Biochemist: The target is the phage head-tail adaptor from Paracoccaceae: MIKADFYKPTITKGDYQEDILSWAHQFSSGVKTKTVTFKDILAAQQSVSDVSLLVYCRKNPNTMAIESNWQVELAGDRYEVNGIDANPSNRAEIILYCERVTP

The starting minibinder is: SSALDKAVKKLLKKYGVSEKEIKEVIKEIKEFIKTGEVKKSFEVKLKRLLLKNAKNVIIKFKKEEKKDKIIRKLYIFVDKDYLYIRRRIPKN

Co-folded model of the target and the binder:
Amino acid sequence: MIKADFYKPTITKGDYQEDILSWAHQFSSGVKTKTVTFKDILAAQQSVSDVSLLVYCRKNPNTMAIESNWQVELAGDRYEVNGIDANPSNRAEIILYCERVTP
Amino acid sequence: SSALDKAVKKLLKKYGVSEKEIKEVIKEIKEFIKTGEVKKSFEVKLKRLLLKNAKNVIIKFKKEEKKDKIIRKLYIFVDKDYLYIRRRIPKN
């Protein structure tokens, strides 16, 4: 179990219609992770493009508020939530499909 | 005052950058967003300004050309703070 920090995005528009995004910390939680590798993508014969990490967190009011484009920080790395499975086989958990943030 | 000005100011003030230097940074960022041009010296200067009070600074200016649009991206990652600015420009 690893400590993860969750960040909610703020999106505004500038004078040139540019998107301006920043992320504000909301809560921390213990999570379990699974690294998705290139081999796993090939084996699935599926373009799960850009998803590199699965994050398993407990169902609670905090984690149920997570949406796409939220960010999570764990083990010194930052990830963006691309997808959410709120009804996995383990009903006490939520699975986040995360892409590594590449500046 | 635009949302760009506010977001850049909020981040840079947190890391102790002077108002004068913040105005110069905003000007350079706006120029990149408008034209896609940025001096390498500006990236180095901005990194130095932030590193006075930050441990880790990553700054990237990226330009992407797609079939139907041009995308200008600026990433500023300072310790745990992250500011992302993106402009999409249709080609037609």

Structural biologist: All structures and binding effects here are computed, not measured.

Biochemist: The first round pairs Tyr82Phe with Leu83Tyr. Binder Tyr82 rests on target Trp23, Gln71 and Val101, while Leu83 grazes Ile20, Leu21 and Ser22. Do the replacements impair binding?

Structural biologist: Yes, predicted binding is impaired. Phe82 keeps the same partners and Tyr83 settles against target Ser22, but binder Lys60 loses its hydrogen bond to the target's Pro103 backbone. Either replacement could be responsible.

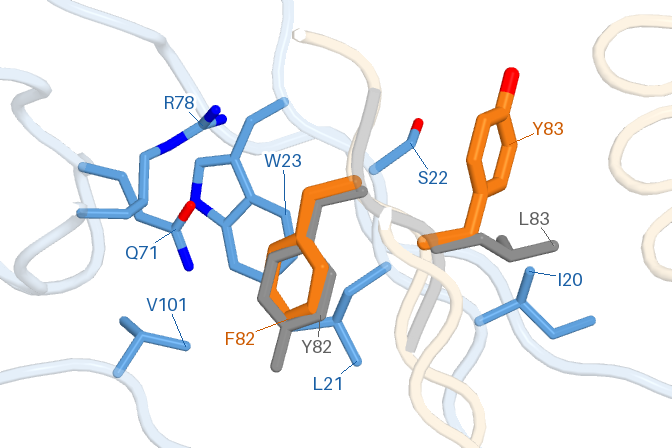
Tyr82Phe and Leu83Tyr near target Ser22, Trp23, Gln71 and Val101, with old side chains gray, new ones orange and target residues blue. Only one of the repeated predictions is pictured each time, with dashes for its possible hydrogen bonds; the text follows the consensus of the predictions, so the two can differ.

Biochemist: Binder Ile58 brushes target Pro103, and Ile85 lies against Glu18 and Ile20. With Ile58Thr and Ile85Met, would binding get stronger?

Structural biologist: No, it is predicted to weaken. No reliable bound arrangement emerges, so contacts cannot explain why.

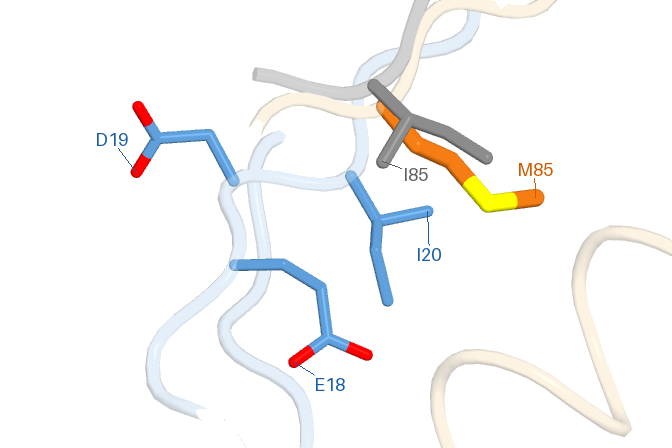
Ile85Met beside target Glu18, Asp19 and Ile20.

Biochemist: Binder Lys34, in the second helix, meets target Tyr16, and Phe77, in the second strand, meets Pro103. Are Lys34Met and Phe77Gln likely to hurt?

Structural biologist: Yes, they likely hurt the modelled interaction. The binder's placement becomes uncertain, leaving the cause open.

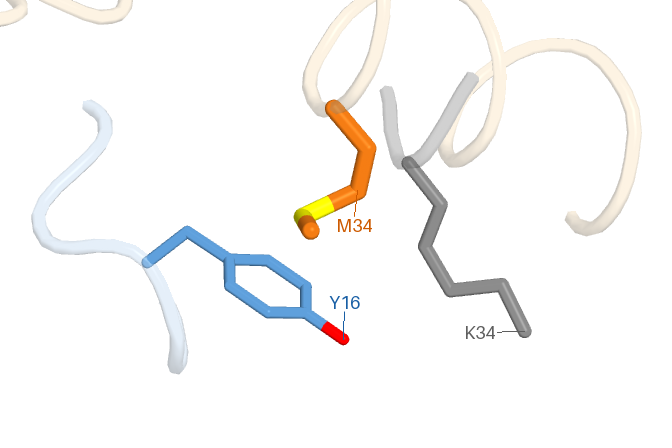
Lys34Met beside target Tyr16.

Biochemist: Is the binder improved by Tyr75Glu and Tyr82Phe? Its Tyr75 touches target Pro103, and Tyr82 covers the Trp23 patch.

Structural biologist: It appears not; predicted binding worsens, with no dependable structure. Both Phe82 variants have now fallen behind, though neither isolates that replacement.

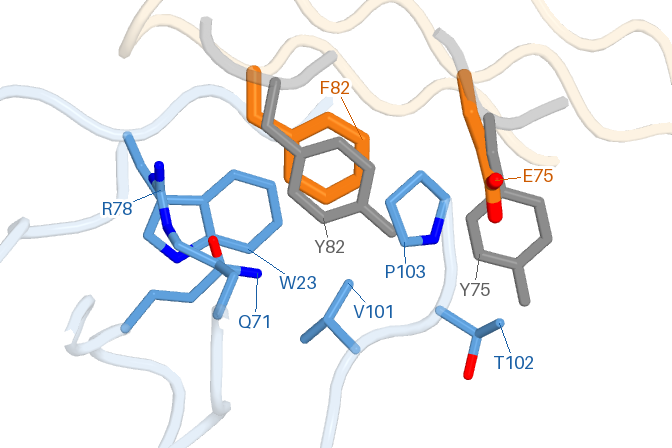
Tyr82Phe and Tyr75Glu near target Trp23, Gln71, Val101 and Pro103.

Biochemist: Binder Arg86, in the third strand, makes a backbone hydrogen bond and a salt bridge with target Asp19. Does Arg86Ser bind better or worse than the parent sequence?

Structural biologist: Worse; computed binding drops. Serine keeps the backbone bond but loses the salt bridge, suggesting that the charge pairing matters.

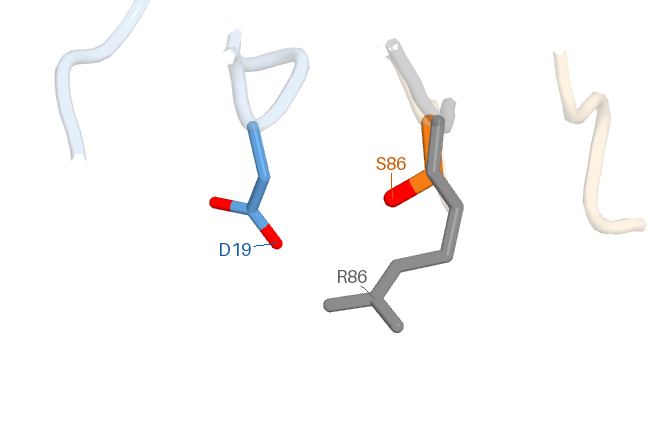
Arg86Ser opposite target Asp19.

Biochemist: Binder Phe77 contacts target Pro103, while Arg87 lies along Tyr16 and Glu18 and hydrogen-bonds to the Tyr16 backbone. Do Phe77Thr and Arg87Ile impair binding?

Structural biologist: Yes, severely in the prediction, and no trustworthy complex emerges. Isoleucine's side chain cannot donate a hydrogen bond, which may contribute.

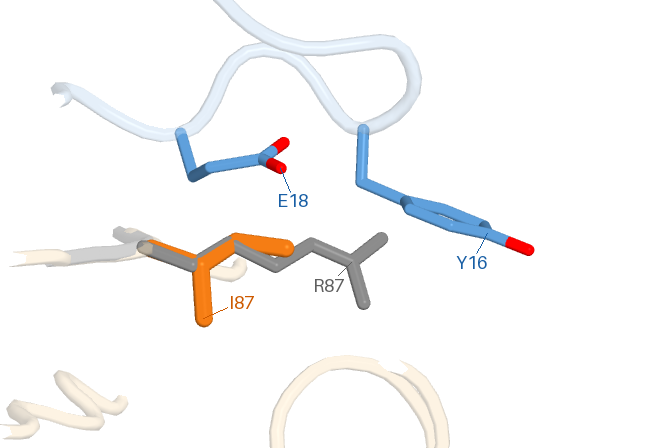
Arg87Ile, overlaid on the parent's pose, near target Tyr16 and Glu18.

Biochemist: The backbone of binder Lys80, in a loop, hydrogen-bonds to target Arg78. Would Lys80Val strengthen binding?

Structural biologist: No, it is expected to weaken greatly. The binder cannot be placed with confidence; perhaps branched valine suits this loop poorly.

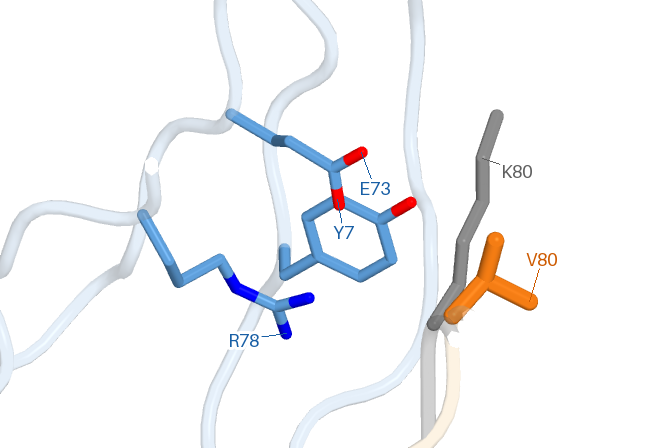
Lys80Val, overlaid on the parent's pose, near target Tyr7, Glu73 and Arg78.

Biochemist: Is Tyr82Ile likely to hurt, given that it removes the ring lying on target Trp23, Gln71 and Val101?

Structural biologist: No, the prediction is that it helps, so it joins the parent sequence. Ile82 sits against target Trp23 and Arg78, although binder Tyr75 leaves Pro103. A compact, strand-favoring hydrophobic residue may fit this patch better than a ring.

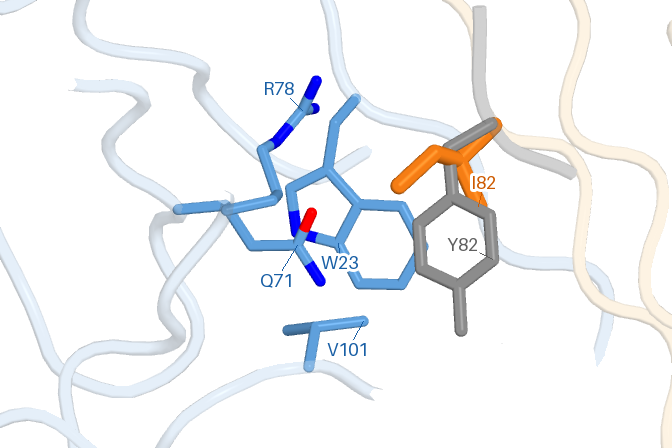
Tyr82Ile among target Trp23, Gln71, Arg78 and Val101.

Biochemist: Binder Ile58 now rests on target Pro103, and Lys80 touches Glu73 while bonding to Arg78. Do Ile58Met and Lys80Val improve the binder?

Structural biologist: It appears not; modelled binding worsens. Met58 retains Pro103, but Val80 loses both interactions and only skims target Tyr7 and Arg78, consistent with valine's earlier result.

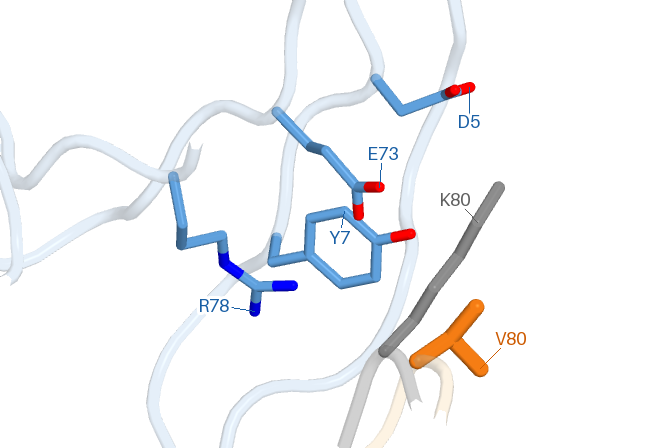
Lys80Val near target Asp5, Tyr7, Glu73 and Arg78.

Biochemist: Binder Leu4, in the first helix, leans on target Ile20. Does Leu4Phe bind better or worse?

Structural biologist: Much worse, by prediction. Phe4 still meets Ile20, so the contacts don't explain it; the ring may be too bulky.

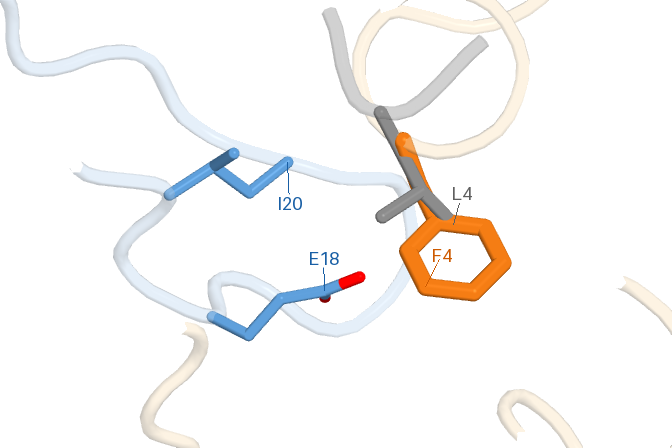
Leu4Phe beside target Glu18 and Ile20.

Biochemist: Binder Ser2 grazes target Asp15, and Arg86 pairs with Asp19. Do Ser2Val and Arg86Lys impair binding?

Structural biologist: Yes, computed binding suffers. Val2 makes no lasting contact, and Lys86 keeps only the backbone bond. Binder Ile82 also leaves target Arg78, and binder Tyr84 leaves Trp23. As with serine, the salt bridge disappears, so arginine's reach and shape may matter beyond its charge.

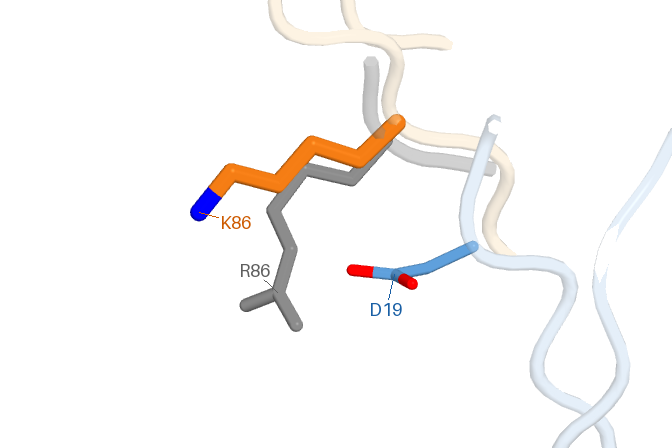
Arg86Lys opposite target Asp19.

Biochemist: Binder Tyr75 now lacks a stable partner, while Phe77 covers target Val101 and Pro103. With Tyr75Trp and Phe77Gln, would binding get stronger?

Structural biologist: Yes, much stronger in the prediction, and both are carried forward. Trp75 spans Val101 and Pro103, while Gln77 just brushes Pro103. Binder Lys62 takes over from Lys60 in bonding to the Pro103 backbone. The broad indole plausibly suits this nonpolar end of the target, though this round cannot separate the replacements.

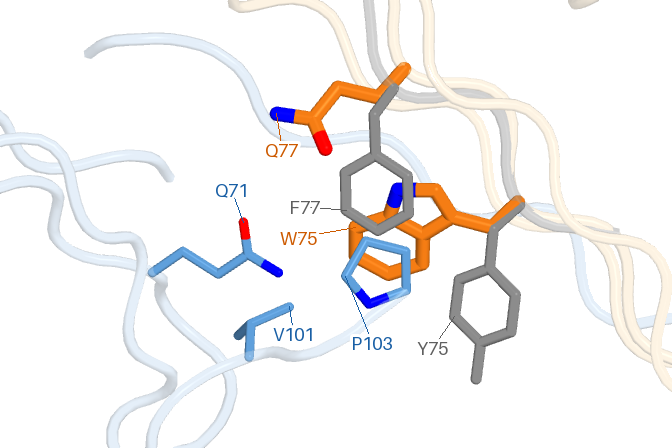
Tyr75Trp and Phe77Gln near target Gln71, Val101 and Pro103.

Biochemist: Binder Lys80 now adds a salt bridge to target Glu73, and Ile85 contacts Glu18. Are Lys80Phe and Ile85Lys likely to hurt?

Structural biologist: Yes, predicted binding falls sharply, with no credible bound structure. Phenylalanine cannot form that salt bridge, but Lys85 may share the blame.

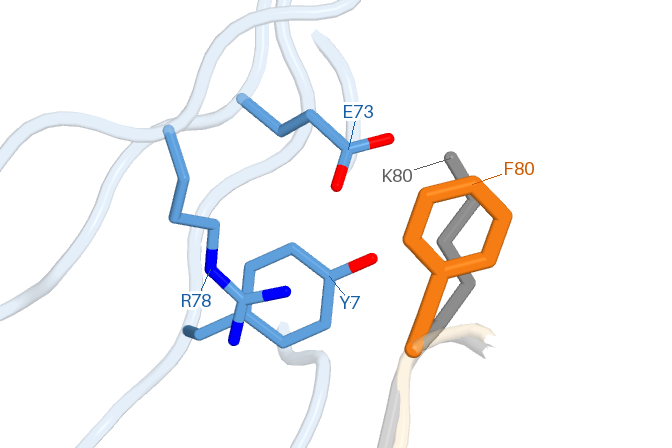
Lys80Phe, overlaid on the parent's pose, near target Tyr7, Glu73 and Arg78.

Biochemist: Is the binder improved by Trp75Tyr, which takes the indole off target Val101 and Pro103?

Structural biologist: It appears not; computed binding worsens. Tyrosine reaches only Pro103. This isolates a benefit from tryptophan, probably its wider coverage.

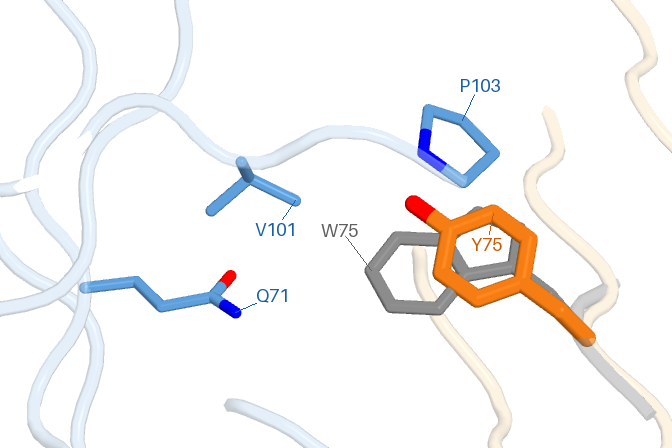
Trp75Tyr near target Gln71, Val101 and Pro103.

Biochemist: Binder Ile33 sits against target Tyr16 and Glu18, and Lys80 engages Glu73 and Arg78. Is binding better or worse with Ile33Leu and Lys80Tyr?

Structural biologist: Worse; predicted binding drops. Leu33 holds Glu18 but loses Tyr16. Tyr80 preserves the Glu73 contact and the Arg78 bond, without the salt bridge. Either loss could matter.

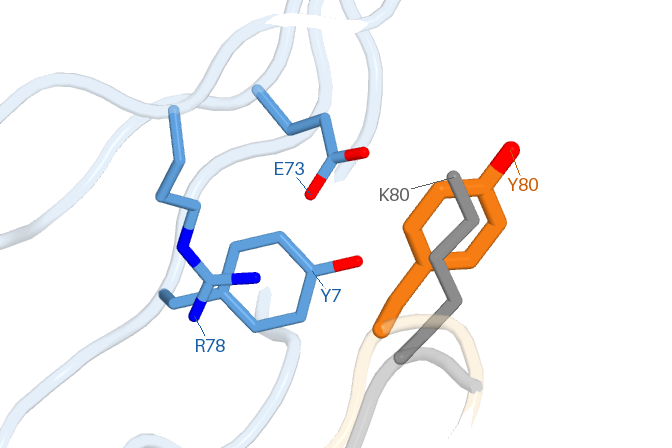
Lys80Tyr near target Tyr7, Glu73 and Arg78.

Biochemist: Binder Leu83 skims target Ile20 and Leu21, while Arg87 holds Tyr16 and Glu18. Do Leu83Phe and Arg87Ser impair binding?

Structural biologist: Yes, modelled binding is heavily impaired. Phe83 settles on Ile20, but Ser87 retains only Glu18. Both rounds that replace Arg87 fare very badly, hinting that its grip on Tyr16 matters, though neither changes it alone.

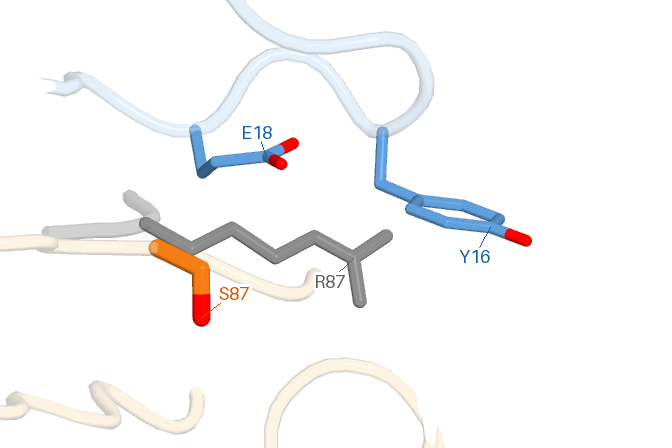
Arg87Ser beside target Tyr16 and Glu18.

Biochemist: Returning to binder Trp75, over target Val101 and Pro103, would Trp75Phe strengthen binding?

Structural biologist: No, it is predicted to weaken greatly. Like tyrosine, Phe75 reaches only Pro103. Binder Ile58 and Tyr84 lose contact with target Pro103 and Trp23, respectively. Meanwhile, binder Lys80 gains target Tyr7 and a salt bridge to Asp5, and Ile82 gains a backbone bond to Trp23. Those gains apparently cannot compensate for the smaller ring.

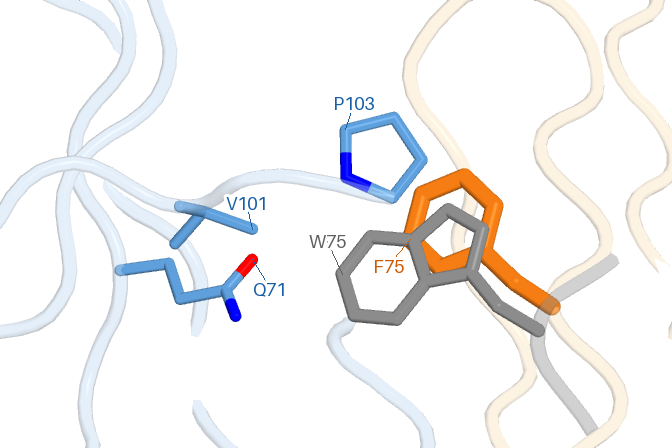
Trp75Phe near target Gln71, Val101 and Pro103.

Biochemist: Binder Lys69 has no consistent target contact, and Gln77 hardly reaches target Pro103. Are Lys69Glu and Gln77Trp likely to hurt?

Structural biologist: No, they are predicted to help, and both enter the parent sequence. Trp77 lies across target Arg78, Val101 and Pro103, although binder Ile58 leaves Pro103. Glu69 finds no steady partner, so the second indole is the likelier cause, without being isolated.

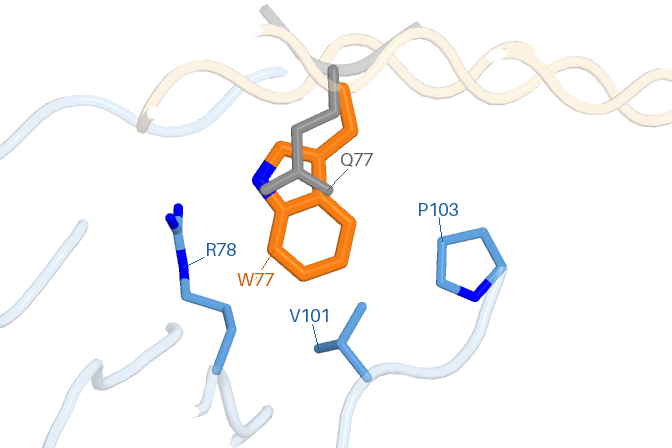
Gln77Trp near target Arg78, Val101 and Pro103.

Biochemist: Is the binder improved by Lys34Gln and Trp77Leu? Its Lys34 touches target Tyr16, and Trp77 covers Arg78, Val101 and Pro103.

Structural biologist: It appears not; computed binding is far worse. Gln34 keeps Tyr16 and adds a hydrogen bond to it, but Leu77 merely grazes Pro103, and binder Lys80 loses its bond to Arg78. Leucine is probably too small to stand in for the indole.

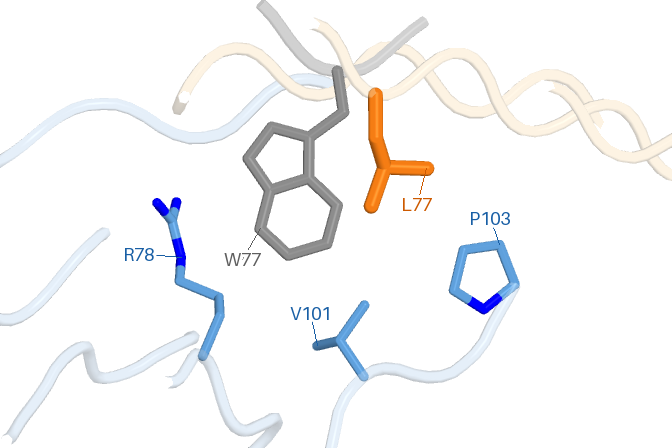
Trp77Leu near target Arg78, Val101 and Pro103.

Biochemist: Which design is best overall?

Structural biologist: The one carrying Lys69Glu, Tyr75Trp, Phe77Trp and Tyr82Ile relative to the start. Its predicted binding is far better, and its interface is modelled with confidence. Its sequence is: SSALDKAVKKLLKKYGVSEKEIKEVIKEIKEFIKTGEVKKSFEVKLKRLLLKNAKNVIIKFKKEEKKDEIIRKLWIWVDKDILYIRRRIPKN

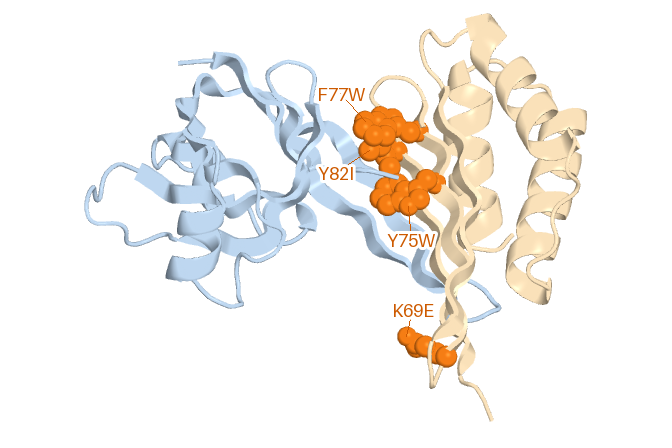
The final complex, with the target pale blue, the binder pale orange and side chains that differ from the start as orange spheres.

Biochemist: What does this target want from a binder?

Structural biologist: The predictions favor broad aromatic cover over target Val101 and Pro103, from tryptophan at binder position 75 and probably 77, with compact isoleucine at 82 against target Trp23 and Arg78. They favor keeping the strand pairing of binder Tyr84 and Arg86 with target Leu21 and Asp19. Arginine is preferred at 86 for the Asp19 salt bridge, and apparently at 87 for target Tyr16, while lysine at 80 pairs with target Glu73. From the binder's helices, Leu4 covers target Ile20, and Ile33 and Lys34 meet Tyr16.

They argue against smaller rings at 75, valine at 80, phenylalanine at 4 and giving up the salt bridge at 86. Replacements at 33, 34, 58, 83 and 85 lose ground only in pairs, so the case against those is less certain.